Q: The target is an HTH cro/C1-type domain-containing protein from Vibrio, or possibly one domain of it: MITSLELLDMLKAEADLHSDYAVAKFLNVSHQAVSRWRNGKVMSEETATKIARILEIDEDVIILSNIVEKQKNEKAKAALLKLMAS

The starting binder is a nanobody, numbered sequentially along its chain: QVQLVESGGGLVQAGGSLRLSCAASGFTGTVWRMEWYRQAPGKEREGVAGRSRAGHGTRYADSVKGRFTISRDNAKNTVYLQMNSLKPEDTAVYYCNVWAASVTNSLRGYWGQGTQVTVSA

Computed backbone of the complex, before any changes:
């Protein structure tokens, strides 16, 4: 699973971005959106998919990771992860 | 099971060339970055070269720029290090480091066993 925070840091490394401000400009989102991700909020699927395309990594892994990360119910999250491992 | 198989090390004279390979297998998700590190006796392990799947953010240590080239075959999950104009100070154990994740496994780095490169004067 790749979290929104990990995806943010992967993008910073990939595109040689040295601040969250630079990330906001690069993605054309508010600085507040980037700050929220830094503080544990989950990216929209649209944003996560956009970053996955820039990184050229498996979009299915990213989309499924995003779905799992959004789950607040730990039992539902564990059930999803178990089914995806089969 | 995740496996990293390094090859291509050996003994070479100064000014010579070697090509290292690291084949990564057993990953069920996505392989993002593949990197080369080295460690000489009595020194800390240092980064040599790294690149992502996309090739953005390709980086080299200053001591190897212009002499070493990193490349990868994404279909084979294999990374290469072409080392030209080798110097005695390049003598070290070279390690492959691979960053990968799946839906069920967090993003993490995996290390190979290392391959010895020895450059004689």

Where do they meet?

A: The site combines helical and loop residues of the target. Its nonpolar side chains include M1, I2, M10, I57, V61, L64 and M84, and its acidic ones include E14, D16, E56 and D58.

In the binder's CDR1, T30 sits by target I57 and D58, while W32 lies against target M10, A13 and I57 and hydrogen-bonds to E14. CDR2 also holds target E14, through S52, H56 and G57, and binder R59 forms a salt bridge with target D16. CDR3 runs along target M1, setting its V103 against target V61, L64 and M84.

Every structure here, and every gain, loss or tie, is a computational estimate rather than a measurement. Each candidate is built on and compared with the incumbent, the best design so far.

Q: What happens with the replacements T30S in CDR1 and N105R in CDR3?

A: Predicted binding stays about the same. Serine keeps threonine's hydroxyl, and with it the hydrogen bond to the target's D58 backbone, though it rests only against I57. Binder position 105 bonds to target M1 backbone to backbone, which arginine does as well as asparagine. Binder R59 loses its bond to target A13, and the starting design remains the incumbent.

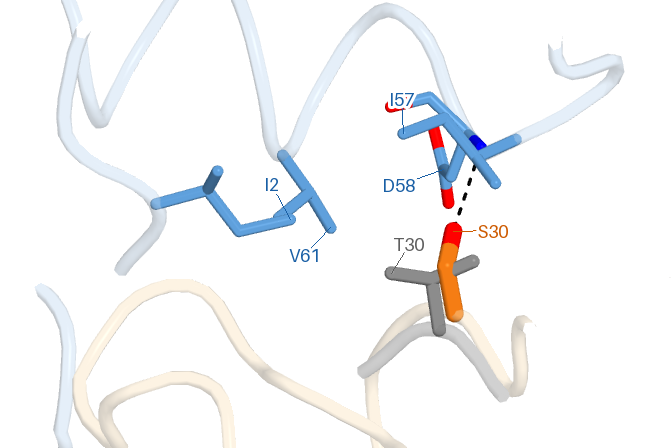
T30S beside target I2, I57, D58 and V61, with the old side chain gray, the new one orange and target residues blue. Dashes in these pictures mark polar contacts in a single prediction; the text follows the consensus of the predictions, so the two can differ.

Q: And R53I in CDR2 with S102A in CDR3?

A: Computed binding goes down sharply, and the binder can no longer be placed reliably. In the incumbent, R53 lies along target E56 and hydrogen-bonds to its backbone, while binder S102 makes a backbone bond with target M1. Both replacements remove polar groups, but either could be responsible.

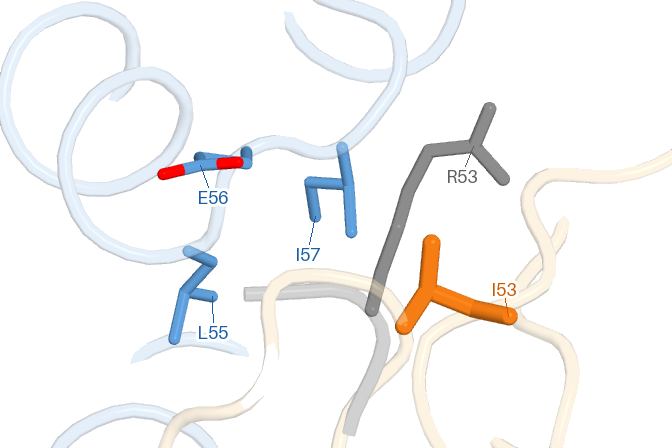
R53I laid onto the earlier design's pose, near target L55, E56 and I57.

Q: What about T104V alone, in CDR3?

A: There is no real change in computed binding, so the incumbent stays. Valine has threonine's branched shape, with a methyl in place of the hydroxyl, and touches the same target residues, M84 and A85. The hydroxyl seems dispensable.

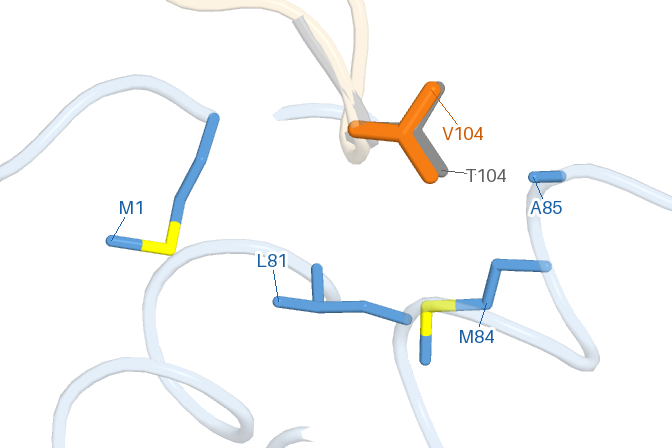
T104V with target M1, L81, M84 and A85.

Q: How does G29W in CDR1 fare alongside A54N in CDR2?

A: Predicted binding is much weaker, with no trustworthy arrangement of the complex. Binder G29 only grazes target V61 in the incumbent, and binder A54 sits against target E56. Both small residues become larger, so crowding or loop strain is plausible, though the effects cannot be separated.

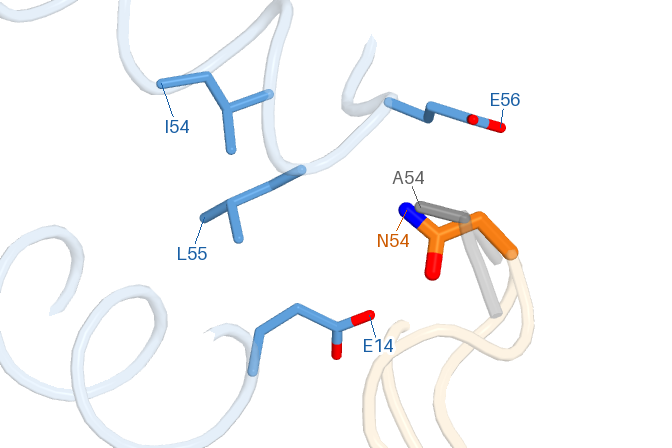
A54N near target E14, I54, L55 and E56.

Q: What does S106G do in CDR3?

A: Computed binding goes up by a large margin, and this candidate becomes the incumbent. The serine only brushes target M1, and the glycine brushes M1 and I2. The larger shifts are elsewhere: binder W32 trades target A13 for L55, binder A101 reaches target I57, and binder S102 and N105 give up their backbone bonds to target M1. These contacts do not clearly explain the gain. Glycine allows backbone angles that other residues resist, which may let the loop settle more comfortably.

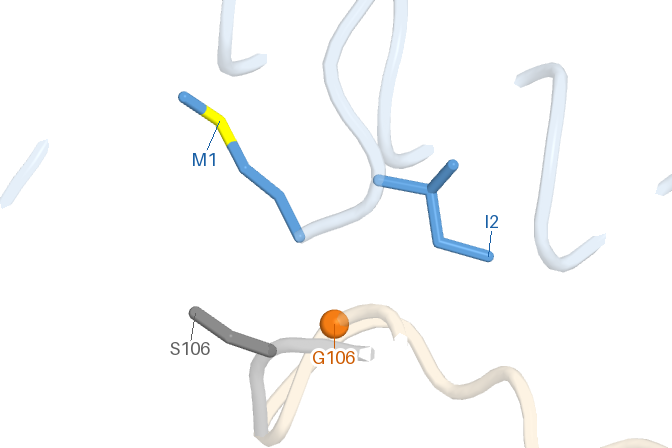
S106G beside target M1 and I2.

Q: With G106 carried forward, what about R53G and S102G?

A: Predicted binding is far weaker. Binder position 53 loses its contact with target E56 and finds no lasting substitute. Position 102 still skims target M1, I2 and V61, and binder T104 gains a backbone bond to target M1. The lost arginine contact may matter, as may the added looseness of both loops.

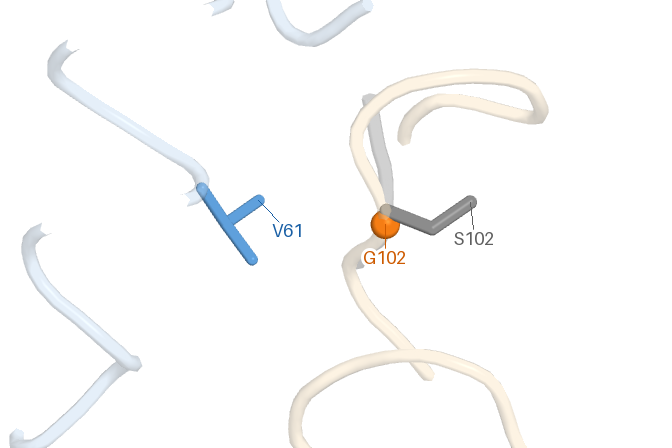
S102G near target V61.

Q: And S102T together with G106A?

A: Computed binding drops steeply, and the binder's position becomes uncertain. Both sites touch the target only lightly in the incumbent, around its M1 and I2, and each gains a methyl group. That could disturb the shape of CDR3, particularly if it relies on glycine's freedom, but neither replacement is isolated.

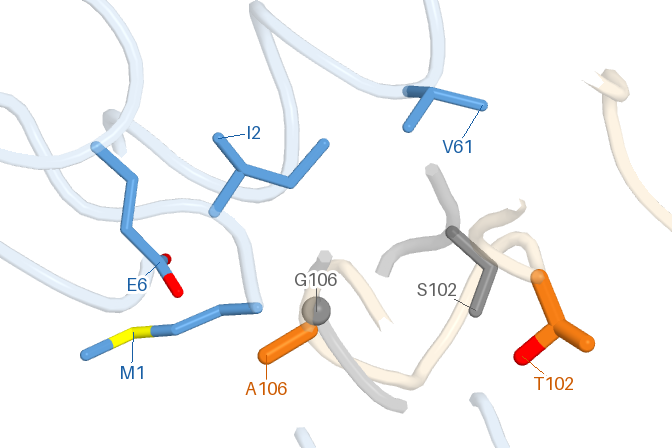
S102T and G106A laid onto the earlier design's pose, with target M1, I2, E6 and V61.

Q: What if S102T comes with R53P instead?

A: Predicted binding is weaker. Proline only skims target L55 and E56, where arginine lay firmly against E56, and binder W32 loses its hydrogen bond to target E14. Threonine keeps serine's light contacts. Since S102T is compatible with a defined complex here, G106A probably contributed to the previous candidate's loss.

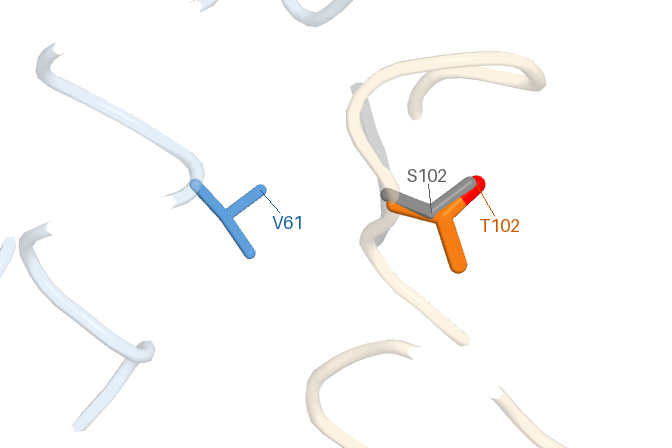
S102T near target V61.

Q: How do G55S in CDR2 and V103S in CDR3 turn out?

A: Computed binding goes down a long way. Binder S103 keeps the backbone bond to target M1 and the contact with V61, but loses L64 and M84. A small polar residue is probably a poor match for that greasy patch. G55S may contribute too: the position's faint touch on target E14 disappears, as does binder G57's backbone bond to it. Binder T30 and A101 also lose their links to target D58 and I57, respectively.

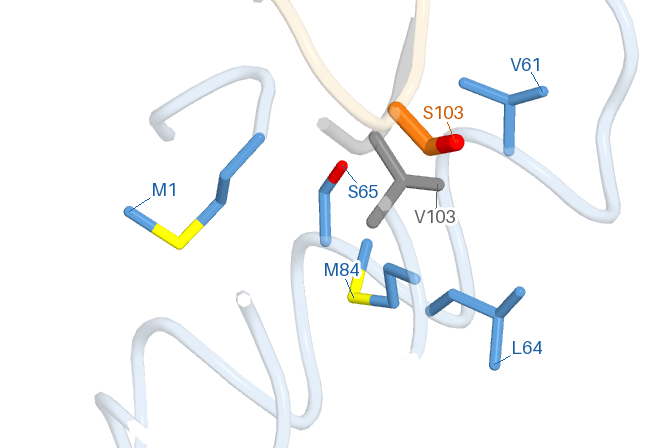
V103S among target M1, V61, L64, S65 and M84.

Q: What is the effect of T30Y?

A: Predicted binding is much weaker. Tyrosine rests on target D58 but gives up threonine's backbone hydrogen bond there and its contact with I57. Binder W32 also leaves target L55, and binder A101 leaves target I57. This side chain apparently offers too little in return for what it displaces.

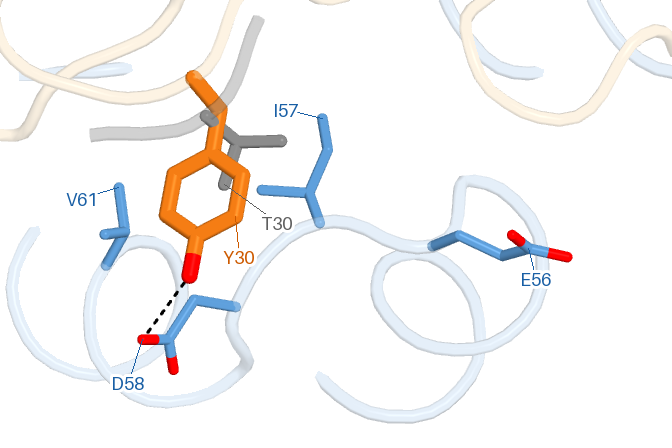
T30Y with target E56, I57, D58 and V61.

Q: And L107M, in CDR3?

A: Computed binding goes down. Either side chain lies against target M10, while over in CDR2, binder G57 loses its backbone bond to target E14. The local contacts do not explain the drop, though compact leucine may hold this spot more firmly than flexible methionine.

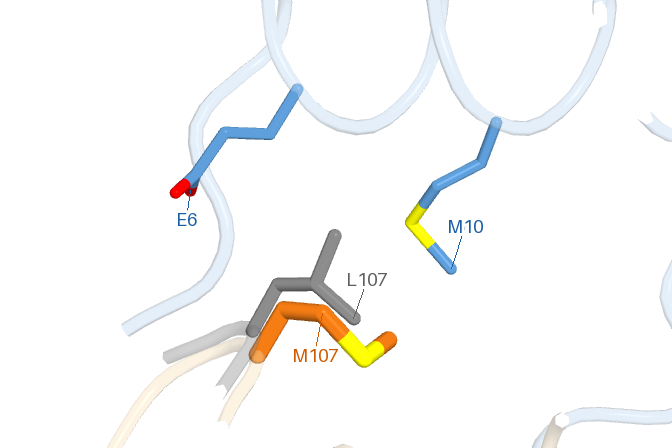
L107M near target E6 and M10.

Q: What about T30F combined with T104V?

A: Predicted binding is stronger, and both replacements join G106 in a new incumbent. Phenylalanine gives up the hydrogen bond to target D58 but spreads across I57, D58 and V61. Binder W32 shifts from target L55 and I57 toward A13 and E14, binder S52 closes on E14, and binder A101 leaves target I57. Binder V104 still touches target M84 and A85.

T104V alone was neutral in the starting design, so T30F is the likelier source of the gain. Tyrosine differs only by a hydroxyl, which may be hard to accommodate when the ring lies on this partly nonpolar surface.

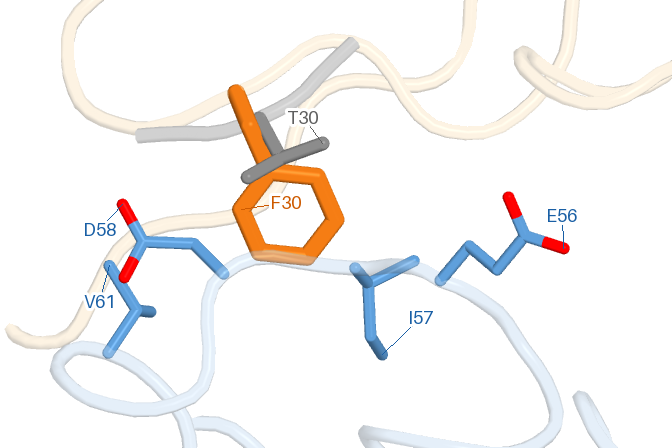
T30F with target E56, I57, D58 and V61.

Q: From there, what do F30M and V103L do?

A: Computed binding falls. Methionine keeps target I57 and D58 but misses V61. Leucine at binder position 103 also loses V61, while adding side-chain contact with target M1 and S65. Binder W32 and S52 sit less closely against target E14, and binder A101 leaves target I2. Both replacements are nonpolar, so shape probably matters, though neither can be singled out.

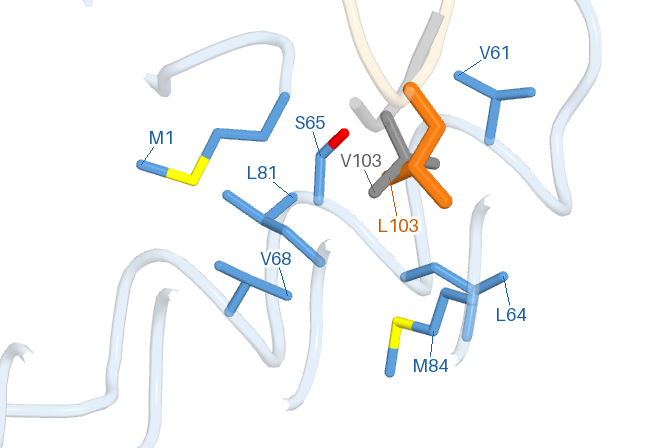
V103L among target M1, V61, L64, S65, V68, L81 and M84.

Q: And G106F by itself?

A: Predicted binding is far weaker, and no dependable complex emerges. A bulky ring replaces a glycine that only just reaches target M1 and I2. It may crowd the start of the target chain or deny the loop its preferred bend, consistent with glycine faring best here.

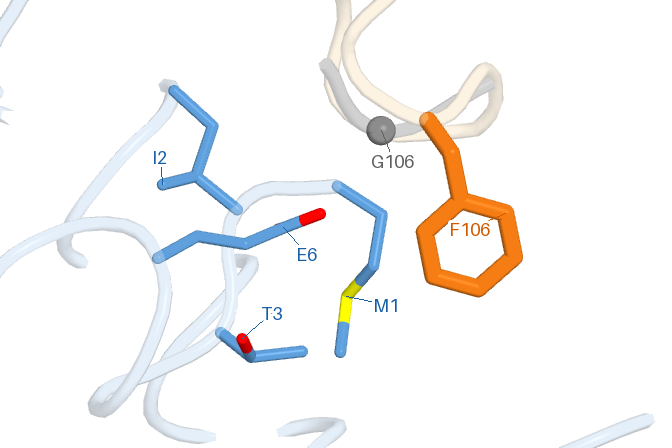
G106F near target M1, I2, T3 and E6.

Q: What comes of S102M with V103S?

A: Computed binding goes down heavily, leaving the binder without a clear placement. The candidate removes the valine that lies against target V61, L64 and M84 and lengthens its neighbor. Both candidates carrying V103S suffer large losses, which suggests the valine matters, although each has another replacement.

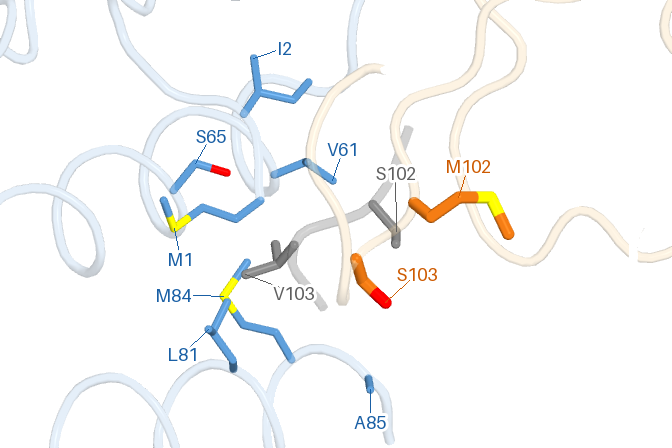
V103S and S102M with target M1, I2, V61, S65, L81, M84 and A85.

Q: What does S102A do alone?

A: Predicted binding is weaker. Alanine makes the same glancing contacts with target M1, I2 and V61, so the interface offers no obvious explanation. Serine's hydroxyl may help support the loop or interact with water. This also makes position 102 a suspect in the paired replacements.

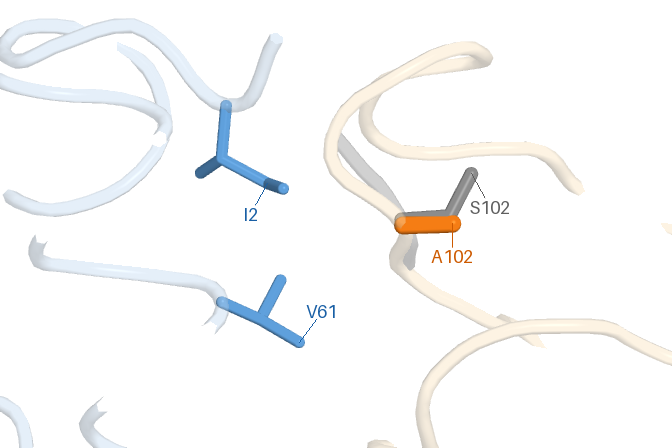
S102A near target I2 and V61.

Q: How about F30L with S102Y?

A: There is a large fall in computed binding, and the complex cannot be modelled with confidence. Leucine replaces the flat ring spanning target I57, D58 and V61, while tyrosine adds bulk where serine scarcely meets the target. Either could upset the fit.

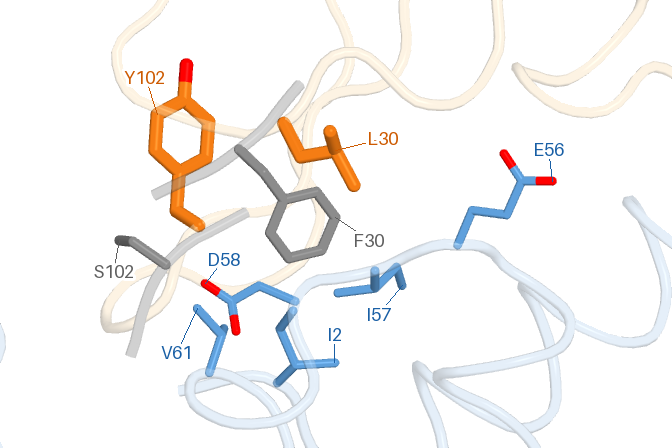
F30L and S102Y with target I2, E56, I57, D58 and V61.

Q: And F30S with S102T?

A: Predicted binding is weaker. Binder S30 restores the hydrogen bond to the target's D58 backbone and touches I57, but loses V61. Binder R53 re-engages target E56 and binder W32 regains target I57, while W32 and S52 loosen against target E14. The recovered bonds may be worth less than the ring's coverage, though S102T could share responsibility despite its unchanged contacts.

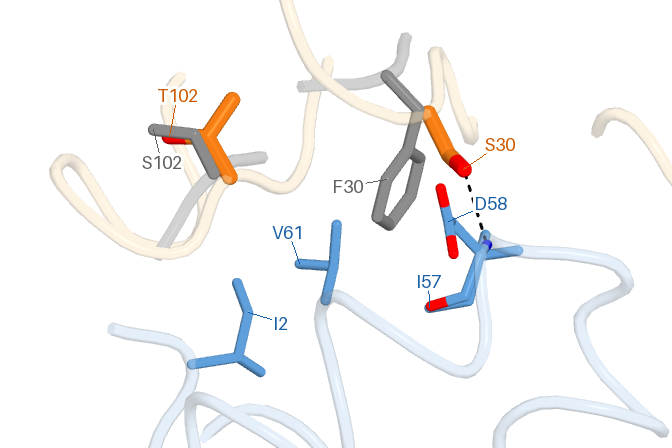
F30S and S102T with target I2, I57, D58 and V61.

Q: Which design is best overall?

A: The incumbent carrying T30F, T104V and S106G, whose predicted binding is much stronger than the starting design's, with a confidently modelled interface: QVQLVESGGGLVQAGGSLRLSCAASGFTGFVWRMEWYRQAPGKEREGVAGRSRAGHGTRYADSVKGRFTISRDNAKNTVYLQMNSLKPEDTAVYYCNVWAASVVNGLRGYWGQGTQVTVSA

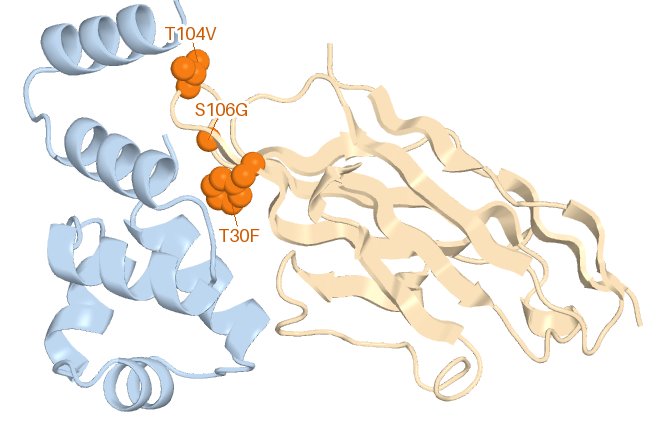
The whole final complex, with the target pale blue, the binder pale orange and the side chains that differ from the start as orange spheres.

Q: So what does this target want from a binder?

A: The predictions favor well-shaped nonpolar contacts beside a polar anchor. That means phenylalanine at binder position 30 over target I57, D58 and V61, valine at 103 against target V61, L64 and M84, and leucine at 107 on target M10. At binder position 104, either valine or threonine suits target M84 and A85.

The anchor is target E14, hydrogen-bonded by binder W32, S52 and G57, with binder R59 pairing with target D16 nearby. Those binder residues are never replaced, so their importance is inferred from contacts alone.

In CDR3, the predictions favor glycine at 106 and serine at 102, although both hardly touch the target. They argue against tyrosine at 30, methionine at 107, bulk at 106 and alanine at 102. More tentatively, since the evidence comes from paired replacements, they discourage serine at 103, replacing binder R53, and enlarging binder G29, A54 or G55.